# Designing a nanobody against a heavy-metal-associated domain

The target is a heavy-metal-associated domain-containing protein from a Planctomycetota bacterium.

Target sequence: MSTYRIRNLNAGTPDSQRQRLKEKLLQIPSIQKVAILAHRREVRLTVIGMEPNPKMVKAVCDELGFMLEKRVTKRL

Starting nanobody, numbered sequentially along the chain: QVQLVESGGGSVQAGGSLRLSCAASGQTSSINFLGWFRQAPGKEREGVAALRVSDGSTYYADSVKGRFTVSLDNAKNTVYLQMNSLKPEDTALYYCAARVLRSDSGDTASSTIYWGQGTQVTVSA

Co-folded model of the target and the binder:
């Protein structure tokens, strides 16, 4: 599981924008599950086979106006 | 409910080519991605190539770019992996995989993956 912090993600982020983020991230082939934790400013990705190309994750975030930060230290 | 049947594995010498096939049946209209994974002895299963069914976009692991090509025959619901310029490190059990998006709920979205039984590819030096 990979965790990314998004600076402008929070409890006030509209549901429609959260939905769009989940949908676009699932279009990345190695991403099996997306969980948004808005109160922590995090998105958590369940990956299969290999880590997603960070450029692909960043591109999705940029398209939707999210400010992706560096990947958070992996949690078990 | 998706069934996947692989074929085309075998042994070849380095520099050779093989073409793998995977026929999908069942509820195939719900498939989002069709693709290939591989697992070598003592290693984790890794993604090799994937094709998004909706628009035909293709994705490759860096280790196979320029050598492997994934393609889809929609009429036959069959995905192919053309493997050229094969190397000994390509030796692995190759699995066909189909990914189906599940209904979204709350702050989580997920997919289900269906697996084939695998077909062995062995590349001799």
């Amino acid at each position: 599981m990979s965790t990314y912090r998004i600076r402008n993600l929070n409890a006030g982020t509209p549901d429609s924008q959260r939905q769009r983020l989940k949908e676009k991230l699932l279009q990345i082939p190695s991403i099996q599950k997306v969980a948004i934790l808005a109160h922590r400013r995090e998105v958590r990705l369940t990956v299969i086979g290999m880590e997603p190309n960070p450029k692909m994750v960043k591109a999705v975030c940029d398209e939707l106006g999210f400010m992706l930060e560096k990947r958070v230290t992996k949690r078990l | 409910q998706v069934q996947l049947v692989e074929s085309g594995g075998g042994s070849v010498q380095a520099g050779g080519s093989l073409r793998l096939s995977c026929a999908a049946s069942g509820q195939t209209s719900s498939i989002n991605f069709l693709g290939w994974f591989r697992q070598a002895p003592g290693k984790e299963r890794e993604g090799v190539a994937a094709l998004r069914v909706s628009d035909g976009s293709t994705y490759y692991a860096d280790s196979v770019k320029g050598r492997f090509t994934v393609s889809l025959d929609n009429a036959k619901n069959t995905v192919y992996l053309q493997m050229n310029s094969l190397k000994p490190e390509d030796t692995a059990l190759y699995y066909c995989a189909a990914r189906v998006l599940r209904s979204d709920s709350g702050d989580t979205a997920s997919s289900t993956i269906y697996w084939g039984q695998g077909t062995q590819v062995t590349v001799s030096a």

All structures and outcomes here are computed rather than measured, so real binding may differ.

## Round 1

Problem: How does the starting binder respond to N32F in CDR1, R52S in CDR2 and A109L in CDR3?

Solution: Computed binding is about unchanged, so the starting design stays. F32 rests against target L26, and L109 adds target E23 to alanine's contacts with K22 and L26. However, S52 loses arginine's hydrogen bond to the target's Q27 backbone. Gains and losses may cancel.

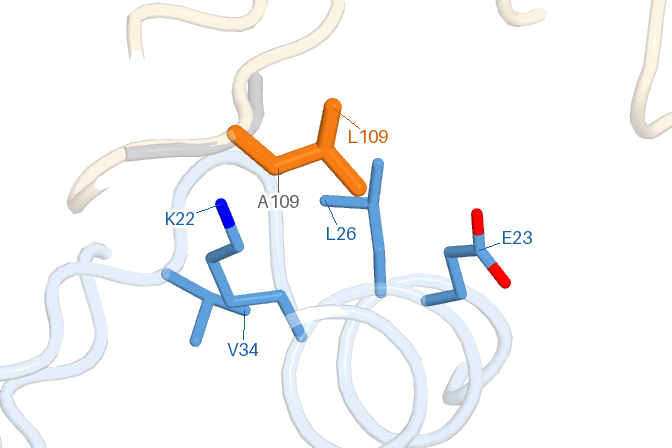
A109L beside target K22, E23, L26 and V34, with the old side chain gray, the new one orange and target residues blue. Throughout, dashed lines are the polar contacts of just the one model drawn; only those that persist from model to model count as bonds in the text.

## Round 2

Problem: What does G106E in CDR3 do alone?

Solution: It is predicted to impair binding. The backbone hydrogen bond to target K22 survives, but the glutamate lies near target D15, also negative. Repulsion or the loss of glycine's flexibility could be responsible.

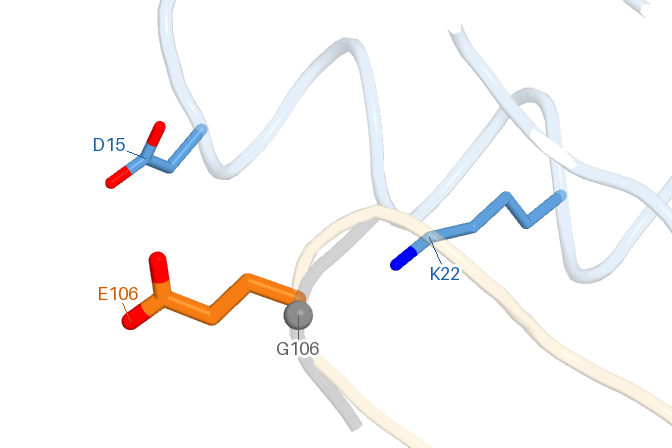
G106E with target D15 and K22.

## Round 3

Problem: What if N32F and A109L are combined with I113V in CDR3?

Solution: The modelled interaction gets stronger, making this the best design so far. F32 covers target L26 and Q27, which asparagine only grazed. L109 lies along the target helix at K22, E23 and L26, while V113 keeps isoleucine's contacts with target Q32 and I48. Added nonpolar contact plausibly helps, though no mutation is isolated.

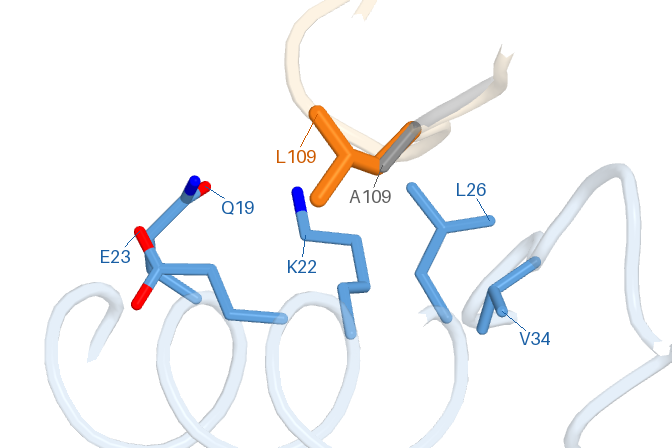
A109L with target Q19, K22, E23, L26 and V34.

## Round 4

Problem: How do G106E, S111A and T112I, all in CDR3, affect the best design so far?

Solution: Computed binding goes down sharply. E106 keeps the backbone bond to target K22. A111 retains backbone pairing with target Q32 but loses serine's additional hydrogen bonds there. Neither residue at 112 holds a target contact. G106E is a suspect, having scored poorly alone.

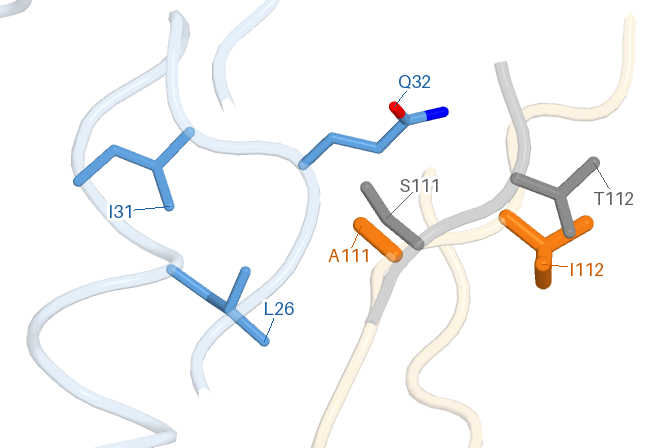
S111A and T112I near target L26, I31 and Q32.

## Round 5

Problem: What follows from R52S together with S103P and G106E in CDR3?

Solution: The result is a predicted loss. S52 still hydrogen-bonds to target Q27 but no longer lies against it. Position 103 makes no lasting contact before or after, and E106 keeps its bond to target K22. These contacts explain little, but G106E again accompanies a decline.

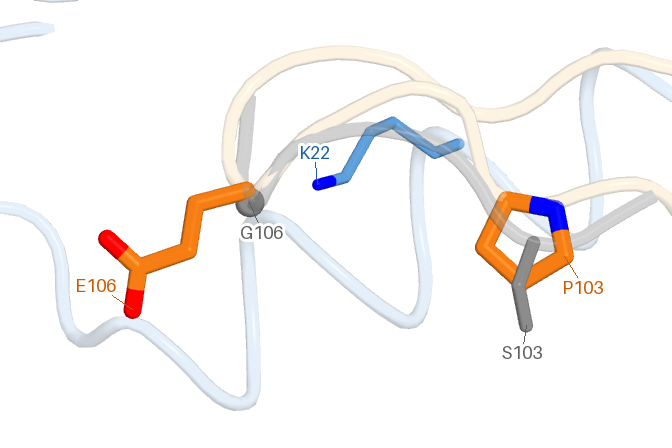
G106E and S103P with target K22.

## Round 6

Problem: Does T112I matter by itself?

Solution: The design is level by the score, and the mutation is not kept. Neither threonine nor isoleucine steadily touches the target, so T112I alone is unlikely to explain round 4.

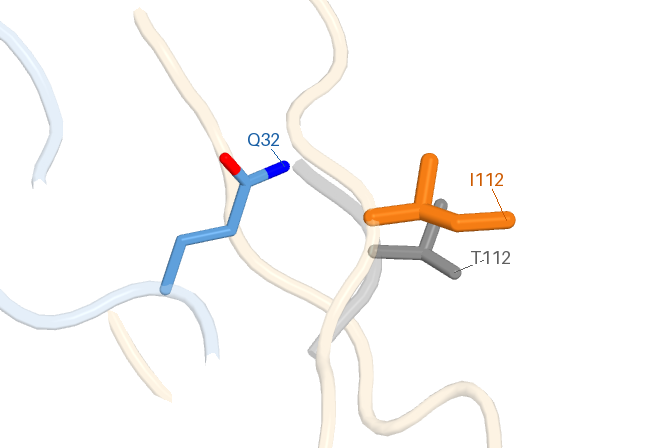
T112I near target Q32.

## Round 7

Problem: What happens with F33T in CDR1, plus S103P and S111A?

Solution: Computed binding goes up, and all three are carried forward. T33 gives up phenylalanine's packing against target Q27 and P29, while binder F37 moves from target I48 onto P29 and S30. A111 keeps only the backbone pairing with target Q32, and P103 has no stable contact. Removing a ring may let the framework settle differently, but the credit cannot be divided.

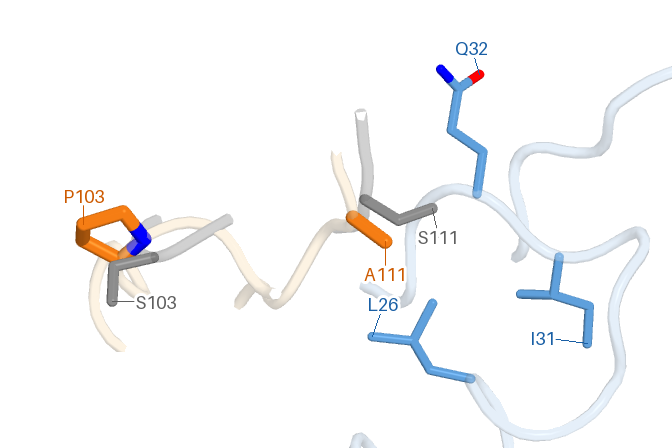
S111A and S103P with target L26, I31 and Q32.

## Round 8

Problem: What is the effect of R52F with T108K and L109F in CDR3?

Solution: The design is far inferior by the score. Its placement is too uncertain to read new contacts. Previously, R52 formed a salt bridge with target E23 and a hydrogen bond with Q27, T108 touched target A35, and L109 lay against the helix. The larger ring at 109 might fit poorly, but the cause is unresolved.

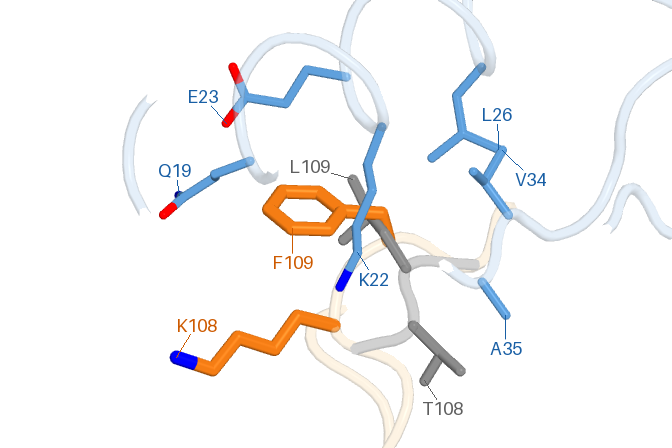
L109F and T108K with target K22, E23, L26, V34 and A35.

## Round 9

Problem: How does R52S fare alone in the best design so far?

Solution: It is predicted to improve binding and is kept. Serine loses the salt bridge to target E23 but still touches and hydrogen-bonds to Q27. Binder D55 gains a salt bridge with target K24 and a hydrogen bond to Q27. The shorter side chain probably lets CDR2 settle closer. Those D55 gains are not seen in rounds 1 and 5, so context appears to matter.

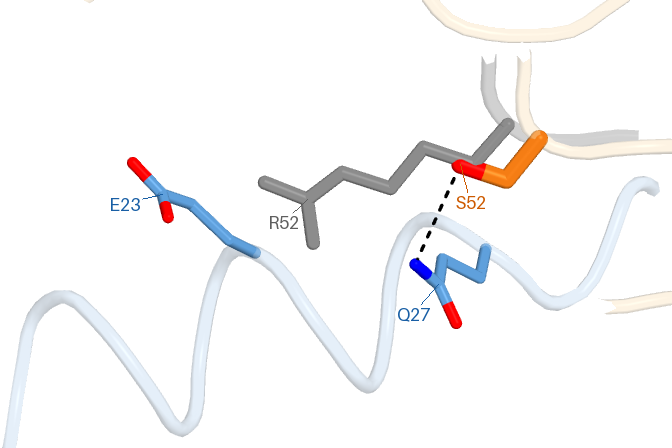
R52S with target E23 and Q27.

## Round 10

Problem: What does R99G in CDR3 do?

Solution: The modelled interaction gets much weaker. Arginine hydrogen-bonds to the target backbone at L26 and I31 and rests against P29, and glycine does none of this. Backbone carbonyls often lie exposed where a helix ends, which would suit arginine's long reach and hydrogen-bond donors.

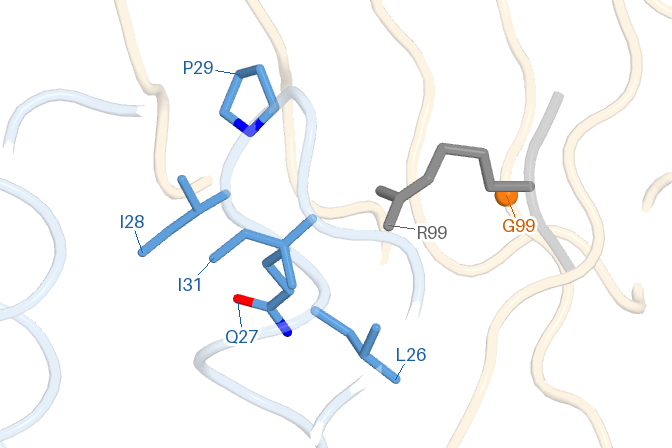
R99G with target L26, I28, P29 and I31.

## Round 11

Problem: What comes of D55F in CDR2 with D107Y and V113G in CDR3?

Solution: A large predicted loss follows. F55 touches target Q27 but loses the hydrogen bond to it and the salt bridge to K24. Y107 contacts target A35 and keeps backbone pairing with I36, yet loses salt bridges to R18 and K22. G113 gives up a faint contact with target Q32. Aromatic packing seems a poor substitute for charge pairing here.

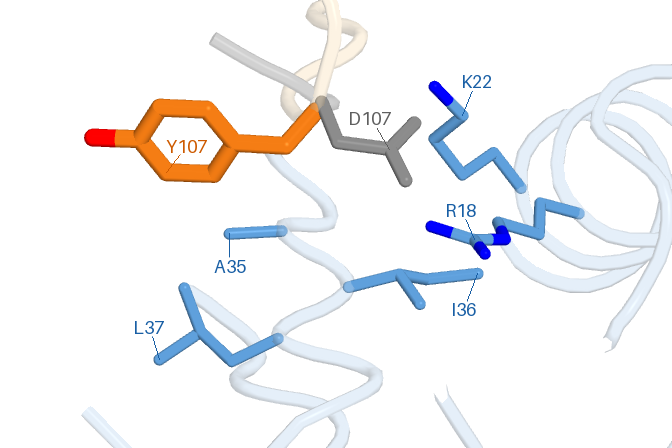
D107Y with target R18, K22, A35 and I36.

## Round 12

Problem: How does CDR3 respond to D107E, T108N and S110D?

Solution: Computed binding falls steeply. E107 keeps its negative charge and backbone pairing with target I36, but loses the salt bridges to R18 and K22. N108 retains target K33 and loses A35, while D110 leans on K33, which serine only brushed. Aspartate's length may matter as well as its charge, though the other mutations could contribute.

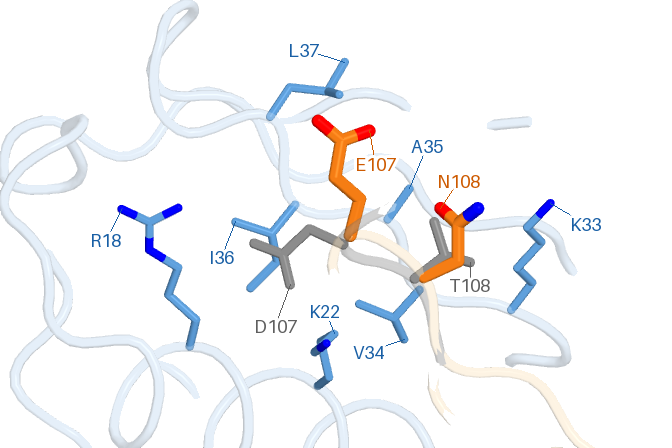
D107E and T108N with target R18, K22, K33, A35 and I36.

## Round 13

Problem: What do A50W and Y59L in CDR2 do alongside D107V?

Solution: They are predicted to impair binding greatly. W50 touches target P29 as alanine did, and L59 keeps tyrosine's contacts with target I28, P29 and M56. V107 reaches target A35 but cannot pair with R18 or K22. The missing charge is a likely cost, and tryptophan's bulk may contribute, since binder R45 loses its backbone bond to target M50.

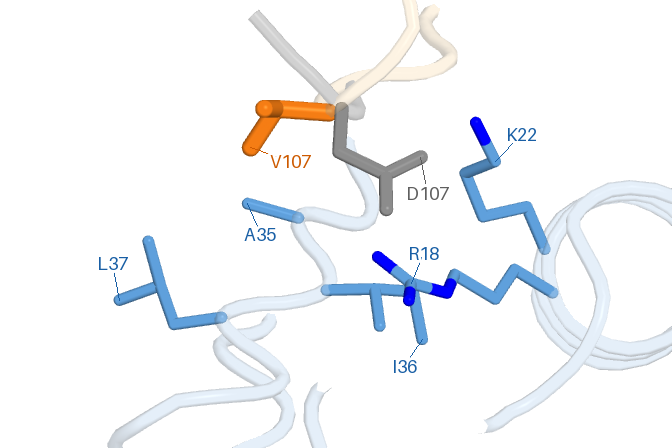
D107V with target R18, K22, A35 and I36.

## Round 14

Problem: What results from S52N with D104W and L109Q in CDR3?

Solution: By the score, the design is greatly inferior. N52 loses serine's hydrogen bond to target Q27. W104 trades a salt bridge with target K33 for contact with Q19 and K22. Q109 keeps target K22 and L26 but loses E23. Binder D107 also loses its salt bridges, suggesting that the disturbance spreads along the loop.

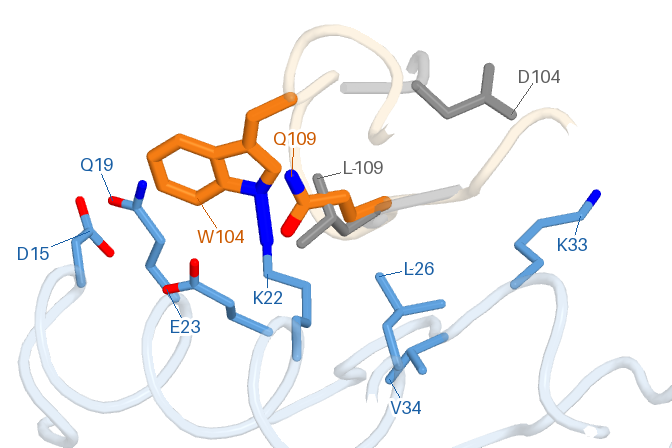
L109Q and D104W with target Q19, K22, E23, L26 and K33.

## Round 15

Problem: How do R99L, D107V and S110W perform together?

Solution: The modelled interaction weakens. L99 only skims target L26 and I31, where arginine donated hydrogen bonds. V107 loses the salt bridges to target R18 and K22. W110 gains contact with target K33, apparently too little to compensate.

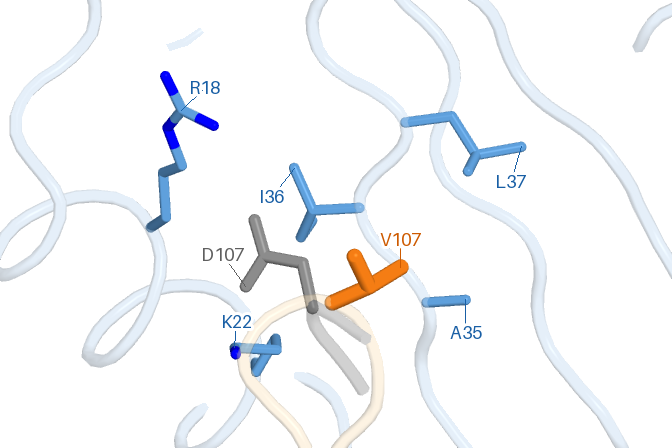
D107V with target R18, K22, A35 and I36.

## Round 16

Problem: What does R99Q do alone?

Solution: Computed binding goes down, though less than with glycine. Glutamine preserves the hydrogen bonds to the target's L26 and I31 backbone but loses contact with P29. Those bonds seem to supply part of arginine's value, with its length or charge perhaps supplying the rest.

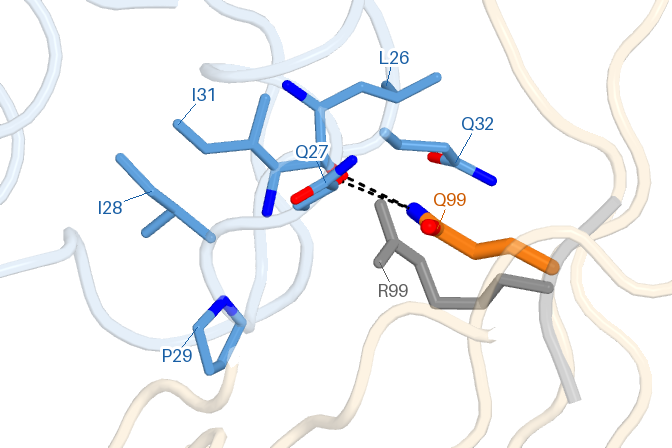
R99Q with target L26, P29 and I31.

## Round 17

Problem: What happens with R99F, L109A and A111S?

Solution: The predicted loss is large. F99 moves to target I48, abandoning the backbone bonds at L26 and I31. A109 still touches target K22 but loses E23 and L26. S111 pairs with the target's Q32 backbone as alanine did. The changes at 99 and 109 are the likelier causes.

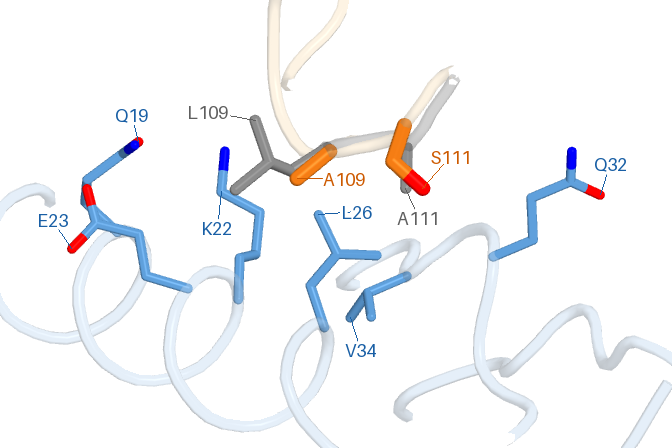
L109A and A111S with target K22, E23, L26, Q32 and V34.

## Round 18

Problem: How does the binder fare with D55S, Y59W and L109Y?

Solution: Its modelled interaction becomes far weaker. S55 loses aspartate's bonds to target K24 and Q27, and binder S52 also lets go of Q27. W59 keeps target P29 and M56 but loses I28. Y109 touches the same residues as leucine. A loosened CDR2 may explain the decline, though tyrosine's bulk is not ruled out.

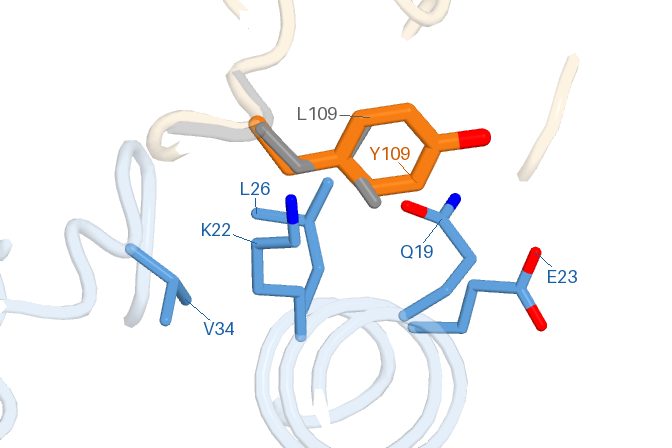
L109Y with target K22, E23, L26 and V34.

## Round 19

Problem: What is the effect of R99E, D107S and A111Y?

Solution: Computed binding drops heavily, and the binder adopts a different pose. E99 leaves the target's L26 and I31 backbone for M56, and S107 has no lasting contact. Y111 exchanges backbone pairing with target Q32 for contact with Q27, I28, M56 and V60. Disrupting several anchors together probably unseats CDR3.

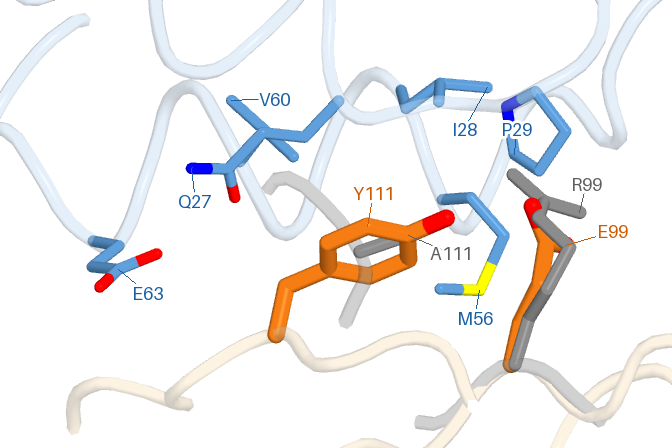
R99E and A111Y near target Q27, I28, P29, M56 and V60, with the old binder laid onto the new pose.

## What this target wants

The best design overall comes from round 9 and carries N32F, F33T, R52S, S103P, A109L, S111A and I113V. It is far superior to the start by the score, and its interface is predicted with confidence.

Final sequence: QVQLVESGGGSVQAGGSLRLSCAASGQTSSIFTLGWFRQAPGKEREGVAALSVSDGSTYYADSVKGRFTVSLDNAKNTVYLQMNSLKPEDTALYYCAARVLRPDSGDTLSATVYWGQGTQVTVSA

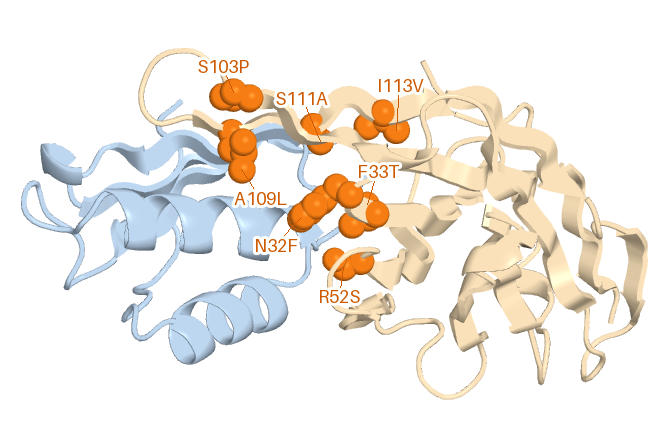
The final complex, with the target pale blue, the binder pale orange and side chains that differ from the start as orange spheres.

The predictions favor a CDR3 whose backbone at 107, 109 and 111 pairs with the target strand at I36, V34 and Q32. They favor arginine at binder position 99, donating hydrogen bonds to the target backbone at L26 and I31.

Aspartates suit the target's positive side chains: binder D107 meets R18 and K22, D104 meets K33, and D55 meets K24. Small, polar S52 serves target Q27. For packing, the models favor binder L109 and F32 around target L26, with Y59 and F37 around P29 and F37 and W115 against I48. Apart from positions 52 and 99, these preferences rest on combined mutations or modelled contacts alone.

The predictions argue against replacing R99, putting glutamate at 106, or changing D107, even to glutamate. Designs that remove the charge at 55 or 104, or make 109 aromatic, polar or smaller, also score poorly. Extra bulk at the expense of these polar anchors is consistently a predicted loss.